# Nanobody mutations against a bacterial cytochrome c domain-containing protein

Target, a cytochrome c domain-containing protein from Bacteria: MTGRRGRLAAALSLALASIATACGDHEFHPPAEEEQVARADSLYSSALFDSLTWASAEERTQAGNLVFADECRRCHGPLGRGDTDYAAEHELDVPSLVEPDWEYDGDLPGTRRVIYTGHLGGMPDWGPDRLTPRQIDAAAFYILEQLRPEVLTDSVPTVLDGG

Starting nanobody, numbered sequentially along the chain: DVQLVESGGGLVQAGGSLGLSCAASGTSFNFLSMGWYRQAPGKQREMVATSRYTGGTEYADSAKGRFTISRDNAKNTVYLQMNSLKPEDTAVYYCNYVISLRFADETTYWGQGTQVTVSS

Predicted structure:
Amino acid sequence: MTGRRGRLAAALSLALASIATACGDHEFHPPAEEEQVARADSLYSSALFDSLTWASAEERTQAGNLVFADECRRCHGPLGRGDTDYAAEHELDVPSLVEPDWEYDGDLPGTRRVIYTGHLGGMPDWGPDRLTPRQIDAAAFYILEQLRPEVLTDSVPTVLDGG
Amino acid sequence: DVQLVESGGGLVQAGGSLGLSCAASGTSFNFLSMGWYRQAPGKQREMVATSRYTGGTEYADSAKGRFTISRDNAKNTVYLQMNSLKPEDTAVYYCNYVISLRFADETTYWGQGTQVTVSS
Repeated sequence: MTGRRGRLAAALSLALASIATACGDHEFHPPAEEEQVARADSLYSSALFDSLTWASAEERTQAGNLVFADECRRCHGPLGRGDTDYAAEHELDVPSLVEPDWEYDGDLPGTRRVIYTGHLGGMPDWGPDRLTPRQIDAAAFYILEQLRPEVLTDSVPTVLDGG
Repeated sequence: DVQLVESGGGLVQAGGSLGLSCAASGTSFNFLSMGWYRQAPGKQREMVATSRYTGGTEYADSAKGRFTISRDNAKNTVYLQMNSLKPEDTAVYYCNYVISLRFADETTYWGQGTQVTVSS
């Protein structure tokens, strides 16, 4: 009667990994804590994005719009200004994505990284367990190539200006 | 224009299982949300299950543990696996798709509905 305990230990390790992936449902994601940011930073690699392919910039932007609407809009708002009722209710300091001097302007790798790791200023760590590299890349691309340029040039549809 | 086609409805005995599907045609857009609603006689239409673009799912309390939603973004198709069916699940089931355009401008599409009847 040998080797049964070793297989049980391996099965328990696999079960823990499966539990982590089950936490991807649509729920409030609290701002990252220092330990969560540090963990996400240790897992981050620019190589996560090296194998991504997109049929077009339009496809990439459309995917990013959907990720943004699904996961980001509640805090950042539809125009990325961060002045949402949700942020106010939860006392979150959500920075505007659409300032002309935004820290990550023109910086796709930097934008992907901050989405992945989150930060203590109110941004969840989306990368390790919540969004795929493809989804993070699409959201970052959408912010840099459509959201920011169109808001900064007043190309916003009138219906969204009132809401 | 987007057209939604449901299939998989029918008559089933209590305790049985049924799989629904809904496919969208006439579009190259991916959808923000794909889901199922139902309307029983004399009742208002209610959400049963939804699947978000990013993989999140939501279920009505009456569906939890018995129903499973899944989606295939490449085919613009959503599925509802219904197990342990009860007579109370008898309703017309409608698929519901939400498209998000620029700046999360949303438009909703409904299917024609498919009848599910659960006999005791």

Every structure and every verdict on binding below is computed from a predicted interface; nothing has been measured.

## Trial 1: CDR1, position 32

The mutation is leucine 32 to isoleucine. In the starting design, Leu32 sits in the first binding loop, against the target's Leu66, Ala69 and Asp70.

The variant is a much poorer predicted binder, so the starting design remains the best design so far. The model settles on no dependable placement for Ile32. Both side chains are equally greasy, so the difference probably lies in shape: isoleucine branches closer to the backbone.

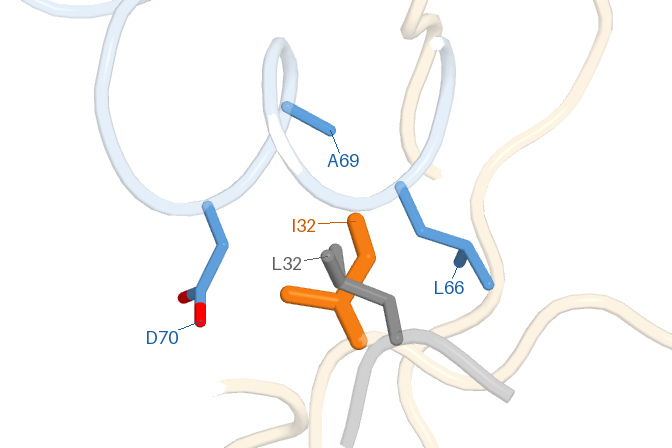
Leucine 32 to isoleucine, with the old side chain in gray, the new one in orange and the target's Leu66, Ala69 and Asp70 in blue. The close-ups each come from a single predicted structure, whose polar contacts are dashed; only those that persist from model to model count as bonds in the text.

## Trial 2: CDR2, position 53

The mutation is tyrosine 53 to phenylalanine, which removes only a hydroxyl. Tyr53, in the second binding loop, rests on the target's Ala63, Leu66 and Val67, and its backbone hydrogen-bonds to the target's Asp70.

Predicted affinity is lower, and the mutation is not kept. Phe53 stays against Leu66 and Val67 but loses Ala63 and the backbone bond, while the binder's Asp105 gains contact with the target's Leu160. The hydroxyl probably helps at this partly polar site, though the model shows no direct bond from it.

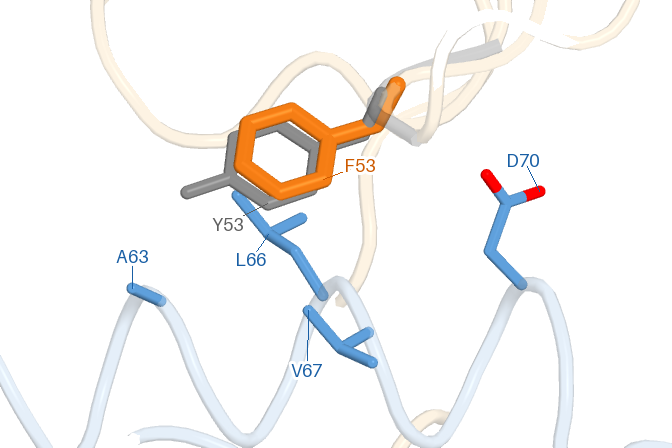
Tyrosine 53 to phenylalanine, beside the target's Ala63, Leu66, Val67 and Asp70.

## Trial 3: CDR2, position 54

The mutation is threonine 54 to glutamate. Thr54 touches the target's Val67, Asp70, Glu71 and Leu131; its side chain hydrogen-bonds to Asp70 and Glu71, and its backbone also bonds to Asp70.

With glutamate the design is a far poorer predicted binder, and the starting design stands. No reliable pose emerges for Glu54. The likely reason is charge: a negative side chain is placed beside two negative target residues.

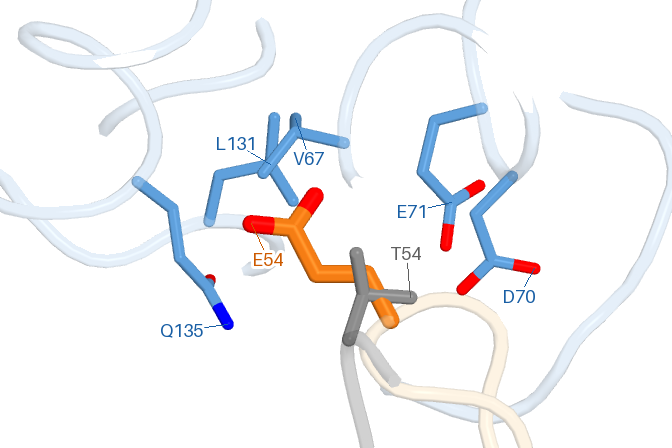
Threonine 54 to glutamate, the variant laid onto the earlier design's pose, with the target's Val67, Asp70, Glu71, Leu131 and Gln135.

## Trial 4: CDR1 and CDR2, positions 29, 32 and 56

Three mutations come together: phenylalanine 29 to leucine, leucine 32 to isoleucine and glycine 56 to tyrosine. Phe29 has no steady target contact, Leu32 lies against the target's Leu66, Ala69 and Asp70, and Gly56 only grazes the target's His26.

The trio is a poorer predicted binder and is dropped. Tyr56 does gain contacts with the target's His26 and Arg130, and a side-chain hydrogen bond to the Arg130 backbone. However, Ile32 loses Asp70, Tyr53 loses its backbone bond to Asp70, and Thr54 loses Val67. The new contacts at the edge may not repay those losses nearer the center.

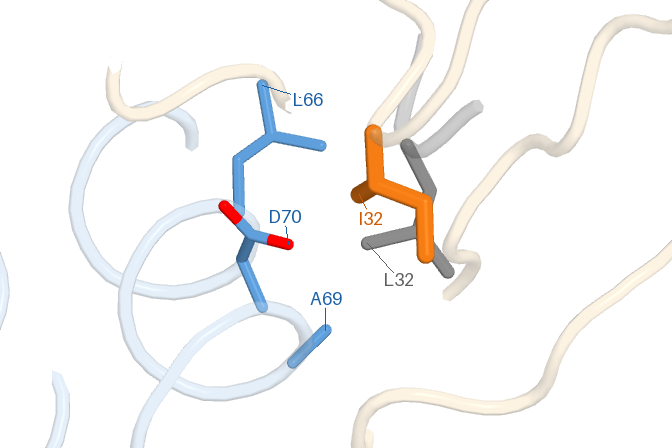
Leucine 32 to isoleucine in the triple variant, with the target's Leu66, Ala69 and Asp70.

## Trial 5: CDR1 and CDR3, positions 28, 100 and 106

The mutations are serine 28 to aspartate, serine 100 to asparagine and glutamate 106 to arginine. Ser28 has no steady contact. In the third binding loop, Ser100 hydrogen-bonds to the target's Asn65 through backbone and side chain, and Glu106 forms a salt bridge with the target's Arg73.

Predicted affinity is much lower, leaving the best design so far unchanged. Asn100 keeps a side-chain bond to Asn65 and touches Leu66, but the whole pose shifts and Tyr53 loses Val67. Arg106 now sits near Arg73, so repulsion between like charges is a plausible contributor.

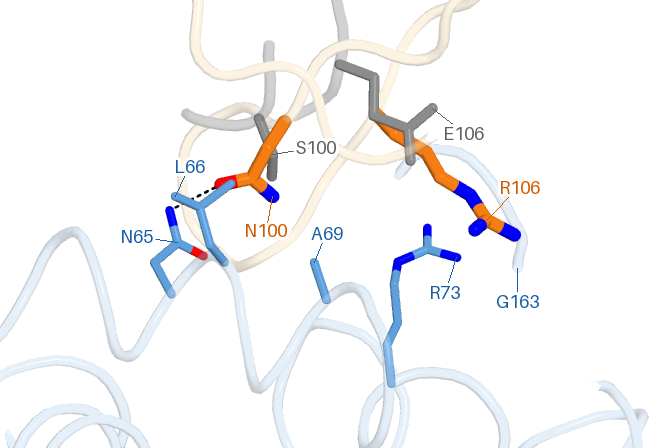
Serine 100 to asparagine and glutamate 106 to arginine, with the target's Asn65, Leu66, Ala69, Arg73 and Gly163.

## Trial 6: CDR1 and CDR3, positions 29, 103 and 104

This trial combines phenylalanine 29 to methionine, phenylalanine 103 to threonine and alanine 104 to arginine. Phe29 has no steady contact. Phe103 lies against the target's Leu79, Leu147, Glu150, Pro157 and Leu160; Ala104 touches the target's Ala69 and Arg73, with a backbone hydrogen bond to Arg73.

The result is a far poorer predicted binder, and none of the three is carried forward. The model finds no trustworthy position for any of them. Threonine offers less greasy surface than phenylalanine, and Arg104 would bring positive charge near Arg73; either could contribute.

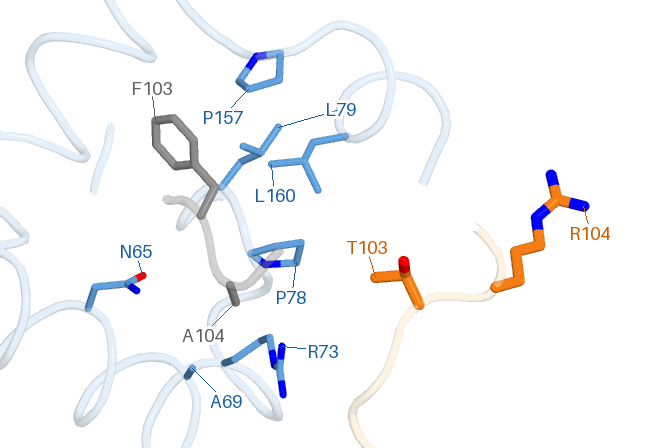
Phenylalanine 103 to threonine and alanine 104 to arginine, laid onto the earlier design's pose, near the target's Asn65, Ala69, Arg73, Leu79 and Leu160.

## Trial 7: CDR2 and CDR3, positions 53, 102 and 106

The mutations are tyrosine 53 to threonine, arginine 102 to asparagine and glutamate 106 to isoleucine. Tyr53 covers the target's Ala63, Leu66 and Val67 and has a backbone bond to Asp70. Arg102 and Glu106 form salt bridges with the target's Glu150 and Arg73 respectively.

Predicted affinity falls sharply, and the starting design is still the one to beat. No confident contacts remain at these positions. The trio removes an aromatic ring and two charges that pair with the target, a likely but unseparated set of losses.

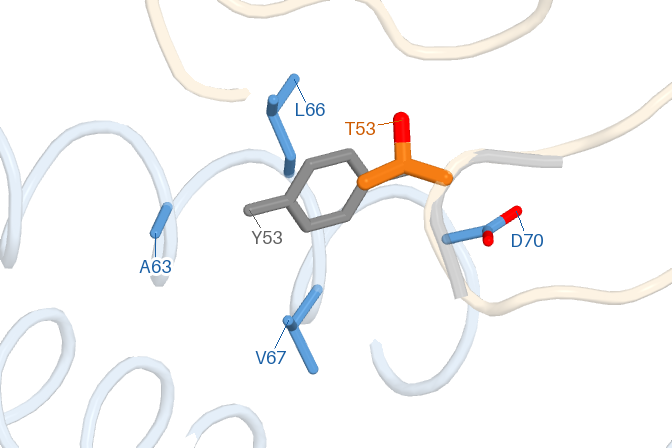
Tyrosine 53 to threonine, laid onto the earlier design's pose, with the target's Ala63, Leu66, Val67 and Asp70.

## Trial 8: CDR2 and CDR3, positions 54, 100 and 103

Here the mutations are threonine 54 to methionine, serine 100 to phenylalanine and phenylalanine 103 to tyrosine. Thr54 hydrogen-bonds to the target's Asp70 and Glu71, Ser100 bonds to the target's Asn65, and Phe103 rests on a largely greasy patch that includes the target's Leu79 and Leu147.

The combination is a much poorer predicted binder and goes no further. Yet contacts are plentiful: Phe100 reaches the target's Asn65, Leu66, Ala69 and Arg73, and Tyr103 bonds to Glu150 and, through its backbone, to Arg73. Met54 touches Asp70 and Glu71 without hydrogen bonds, and Tyr53 loses Val67 and its bond to Asp70. Lost polarity at 54 may matter, but the contacts do not fully explain so large a drop.

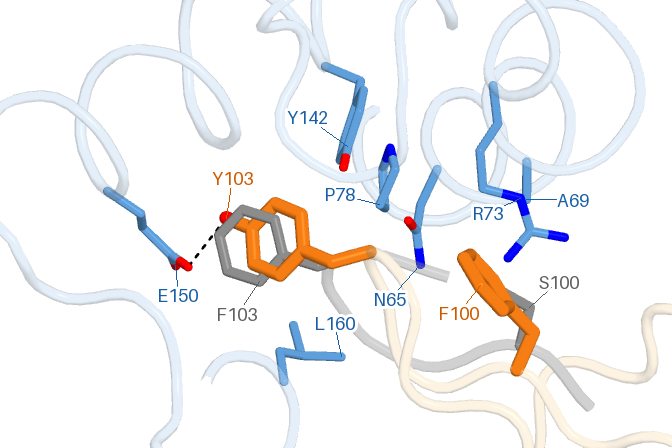
Serine 100 to phenylalanine and phenylalanine 103 to tyrosine, with the target's Asn65, Ala69, Arg73, Tyr142 and Glu150.

## Trial 9: CDR1 and CDR2, positions 29, 32 and 52

The mutations are phenylalanine 29 to leucine, leucine 32 to proline and arginine 52 to glutamine. Phe29 lacks a steady contact, and Leu32 touches the target's Leu66, Ala69 and Asp70. Arg52 hydrogen-bonds to the target's His26 and forms salt bridges with Asp70 and Glu71.

This is a far poorer predicted binder, so the best design so far is unchanged. None of the new residues is placed with confidence. Glutamine is uncharged and cannot replace arginine's salt bridges, which probably accounts for part of the loss.

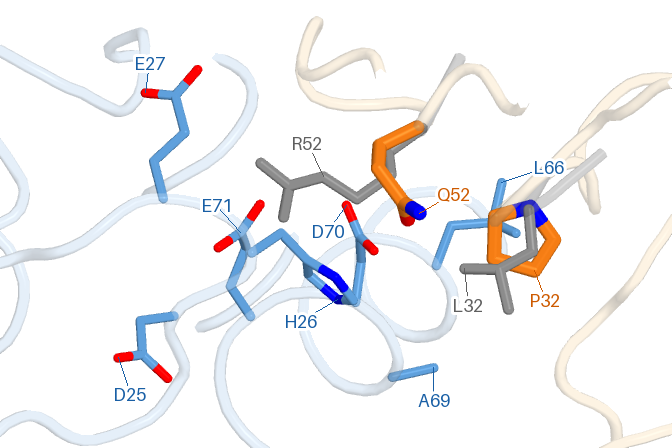
Leucine 32 to proline and arginine 52 to glutamine, with the target's His26, Leu66, Ala69, Asp70 and Glu71.

## Trial 10: CDR1 and CDR3, positions 32, 101 and 103

Leucine 32 to isoleucine joins leucine 101 to valine and phenylalanine 103 to glycine. Leu32 has its contacts with the target's Leu66, Ala69 and Asp70, Leu101 grazes the target's Asn65, and Phe103 spans several residues from Leu79 to Leu160.

Predicted affinity is much lower, and all three mutations are set aside. The pose shifts: Ile32 loses Leu66, Val101 meets Leu160, and Asn30 gains Leu66. Gly103 merely skims Pro78 and Tyr142, as expected of a residue with no side chain to cover the patch.

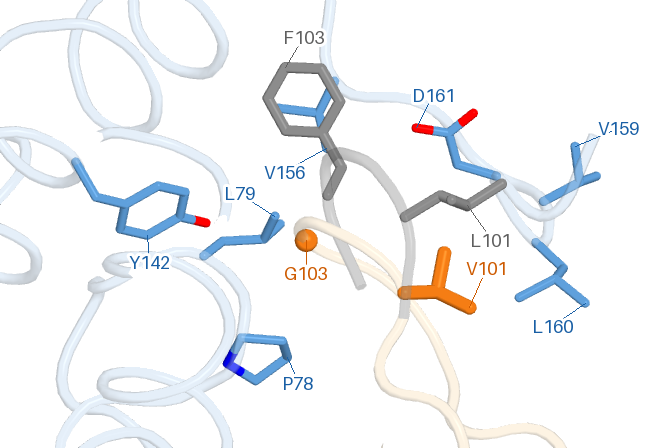
Leucine 101 to valine and phenylalanine 103 to glycine, with the target's Pro78, Leu79, Tyr142, Val156 and Leu160.

## Trial 11: CDR1, position 29

The single mutation is phenylalanine 29 to glycine. Phe29 makes no steady contact with the target.

The variant is a better predicted binder and becomes the best design so far. Gly29 makes no steady contact either. The gains are elsewhere: Phe103 adds a backbone hydrogen bond to the target's Asn65, Ala104 meets Phe68, and Asp105 meets Leu160. Removing a bulky side chain may let the loops settle differently, but the contacts do not show how.

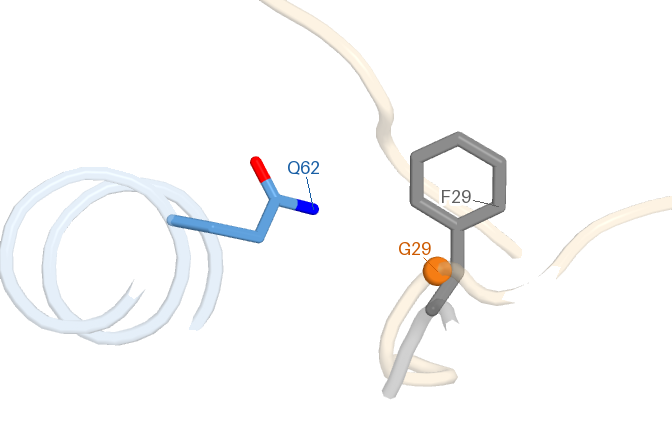
Phenylalanine 29 to glycine, with the target's Gln62.

## Trial 12: CDR1, CDR2 and CDR3, positions 30, 53 and 100

On the Gly29 design, the mutations are asparagine 30 to isoleucine, tyrosine 53 to glutamine and serine 100 to glycine. Asn30 lightly meets the target's Gln62 and Leu66. Tyr53 covers Leu66 and Val67 with a backbone bond to Asp70, and Ser100 bonds to Gln62 and Asn65.

The trio is a far poorer predicted binder, and the Gly29 design is retained. All three new residues lack a dependable pose. Replacing tyrosine's ring with a polar chain probably weakens the cover over Leu66 and Val67, though the trial cannot isolate it.

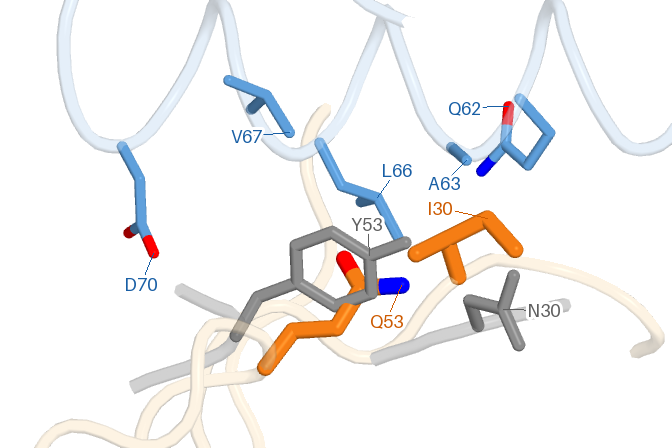
Asparagine 30 to isoleucine and tyrosine 53 to glutamine, laid onto the earlier design's pose, with the target's Gln62, Ala63, Leu66, Val67 and Asp70.

## Trial 13: CDR2 and CDR3, positions 54, 100 and 106

The mutations are threonine 54 to alanine, serine 100 to threonine and glutamate 106 to leucine. Thr54 and Ser100 hydrogen-bond to the target's Asp70 and Glu71, and to Gln62 and Asn65, respectively; Glu106 pairs with the target's Arg73.

Predicted affinity is lower, so the Gly29 design stays in place. Ala54 keeps only its backbone bond to Asp70, Thr100 touches Leu66 without hydrogen bonds, and Leu106 touches Arg73 without a salt bridge. Leu101 gains a backbone bond to Asn65 while Phe103 loses its own. The shared theme, and the likely reason, is lost polar pairing.

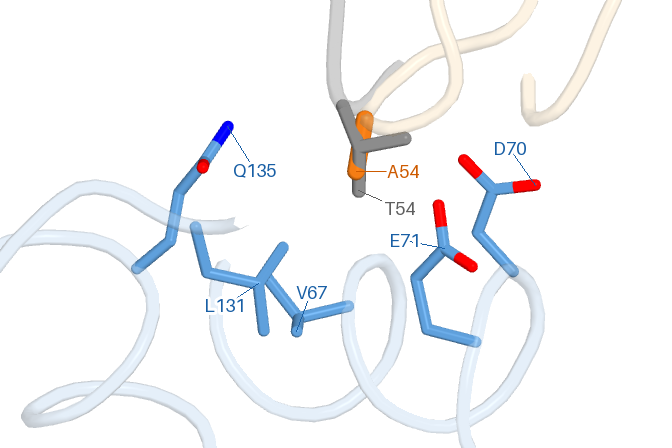
Threonine 54 to alanine, with the target's Val67, Asp70, Glu71, Leu131 and Gln135.

## Trial 14: CDR1, CDR2 and CDR3, positions 30, 53 and 104

The mutations are asparagine 30 to phenylalanine, tyrosine 53 to leucine and alanine 104 to tryptophan. Asn30 has slight contact with the target's Gln62 and Leu66, and Tyr53 covers Leu66 and Val67. Ala104 touches Phe68, Ala69 and Arg73, with backbone bonds to Asn65 and Arg73.

The outcome is a much poorer predicted binder, and the Gly29 design is kept. The model gives no firm pose for the new side chains. Tryptophan is far larger than alanine, so crowding at 104 is one plausible cause.

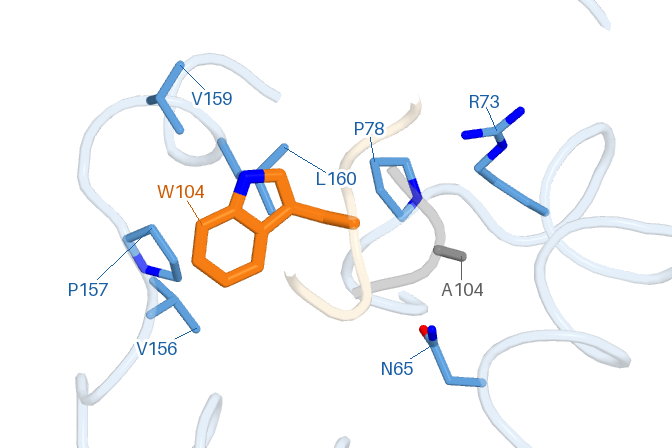
Alanine 104 to tryptophan, laid onto the earlier design's pose, with the target's Asn65, Arg73, Pro78, Pro157 and Leu160.

## Trial 15: CDR3, positions 100, 102 and 103

Three neighboring mutations are made: serine 100 to leucine, arginine 102 to lysine and phenylalanine 103 to leucine. Ser100 bonds to the target's Gln62 and Asn65, Arg102 forms a salt bridge with Glu150, and Phe103 covers a broad patch including Leu79, Leu147 and Leu160.

The trio is a better predicted binder and becomes the best design so far, with Gly29 retained. Leu100 touches Asn65 and Leu66 and keeps a backbone bond to Gln62. Lys102 preserves the salt bridge and adds Gln146; Leu103 keeps its backbone bond to Asn65 and contacts Tyr142, Leu147 and Glu150. The pose shifts, and some contacts of Leu32, Arg52 and Thr54 disappear. Greasy cover with the positive charge preserved is a reasonable explanation, but credit cannot be divided among the three.

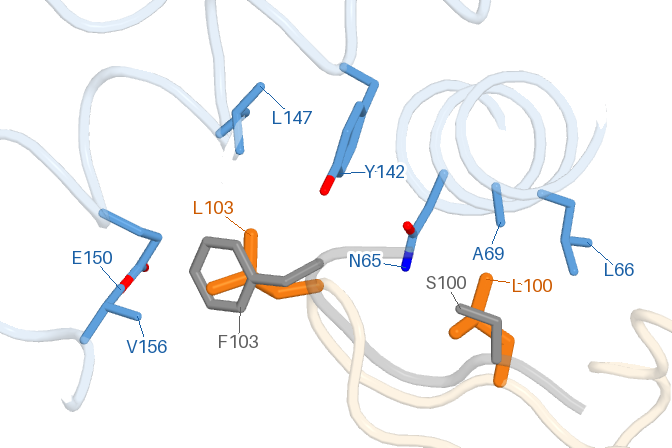
Serine 100 to leucine and phenylalanine 103 to leucine, with the target's Asn65, Leu66, Tyr142, Leu147 and Glu150.

## Trial 16: CDR2 and CDR3, positions 56, 102 and 103

The mutations are glycine 56 to asparagine, lysine 102 to leucine and leucine 103 to phenylalanine. Gly56 grazes the target's His26, Lys102 touches Gln146 and pairs with Glu150, and Leu103 contacts Tyr142, Leu147 and Glu150.

Predicted affinity is lower, and the design from trial 15 is retained. Asn56 gains a hydrogen bond to Glu71, and Arg52 regains its salt bridge with Asp70. Against that, Leu102 keeps only Gln146, and Phe103 loses the backbone bond to Asn65 while regaining Leu79. Losing the charge opposite Glu150 is a likely factor.

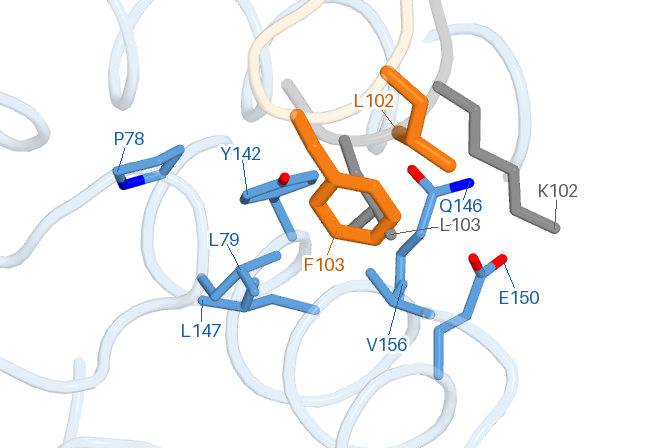
Lysine 102 to leucine and leucine 103 to phenylalanine, with the target's Leu79, Tyr142, Gln146, Leu147 and Glu150.

## Trial 17: CDR2 and CDR3, positions 53, 54 and 100

The mutations are tyrosine 53 to histidine, threonine 54 to proline and leucine 100 to phenylalanine. Tyr53 covers the target's Leu66 and Val67, Thr54 hydrogen-bonds to Asp70 and Glu71, and Leu100 touches Asn65 and Leu66.

This is a far poorer predicted binder, and the trial 15 design is unchanged. No new side chain is placed reliably. Proline has no hydroxyl to replace threonine's side-chain bonds, which may explain part of the result.

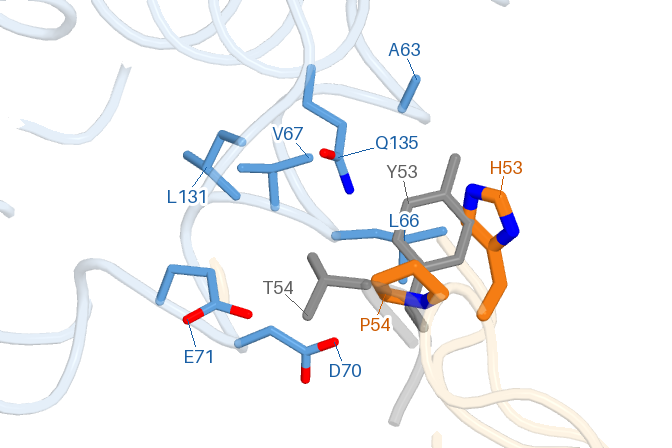
Tyrosine 53 to histidine and threonine 54 to proline, with the target's Leu66, Val67, Asp70, Glu71 and Leu131.

## Trial 18: CDR3, position 106

The mutation is glutamate 106 to histidine, made alone. Glu106 forms a salt bridge with the target's Arg73.

Predicted affinity is much lower, and the mutation is rejected. His106 hydrogen-bonds to Arg73 and touches Gly163, and Ala104 gains contacts with Asn65, Phe68 and Ala69. Tyr53 loses Val67, however, and Leu103 loses its backbone bond to Asn65. Histidine lacks glutamate's negative charge, the probable reason it is a weak substitute opposite arginine.

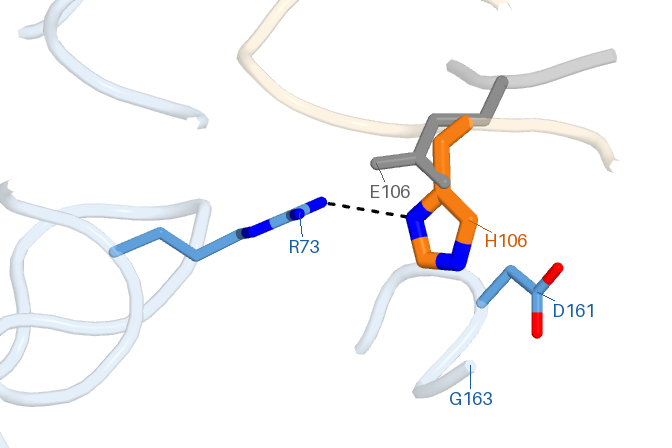
Glutamate 106 to histidine, with the target's Arg73, Asp161 and Gly163.

## The final design

The overall best is the design from trial 15, carrying Gly29, Leu100, Lys102 and Leu103. It is a far better predicted binder than the starting design, with moderate confidence in its modelled interface.

Final nanobody: DVQLVESGGGLVQAGGSLGLSCAASGTSGNFLSMGWYRQAPGKQREMVATSRYTGGTEYADSAKGRFTISRDNAKNTVYLQMNSLKPEDTAVYYCNYVILLKLADETTYWGQGTQVTVSS

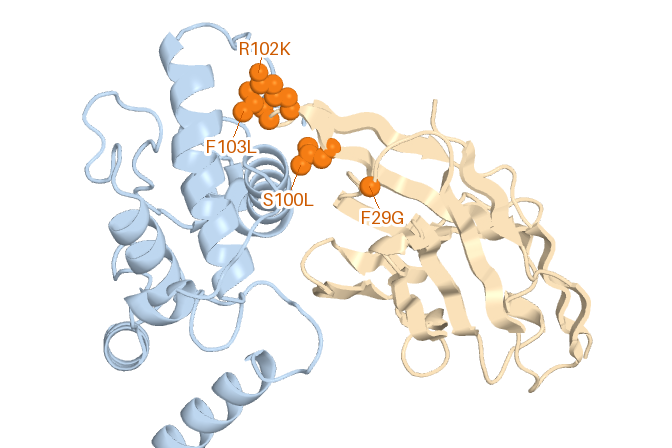
The whole final complex, with the target in pale blue, the binder in pale orange and the side chains that differ from the start as orange spheres.

## What this target wants from a binder

The predictions favor a nanobody that covers the target's greasy helix surface around Leu66 and Val67 while matching the charges around it. Leu32 and Tyr53 supply much of that cover. Even close relatives, isoleucine at 32 and phenylalanine at 53, lower predicted affinity when tested alone.

Beside the target's Asp70 and Glu71, the favored residues are Arg52 for its positive charge and Thr54 for its small, hydrogen-bonding side chain. Glutamate at 54 is clearly disfavored on its own; the evidence against glutamine at 52 comes only from a combination. Opposite the target's Arg73, position 106 should be glutamate: histidine fails alone, and arginine, isoleucine and leucine all appear in losing combinations.

In CDR3, leucine at 100 and 103 with lysine at 102 works as a set. A positive charge at 102 suits the target's Glu150, since arginine also pairs there, while the variants with asparagine or leucine are poorer. Ala104 is best left small, as arginine and tryptophan occur only in losing combinations. Glycine at 29 helps by itself, although it touches nothing steadily.

Finally, more contacts do not guarantee a better prediction, as trial 8 shows. The safer course is to preserve the charge pairs and the central greasy cover before reaching for new contacts at the edge.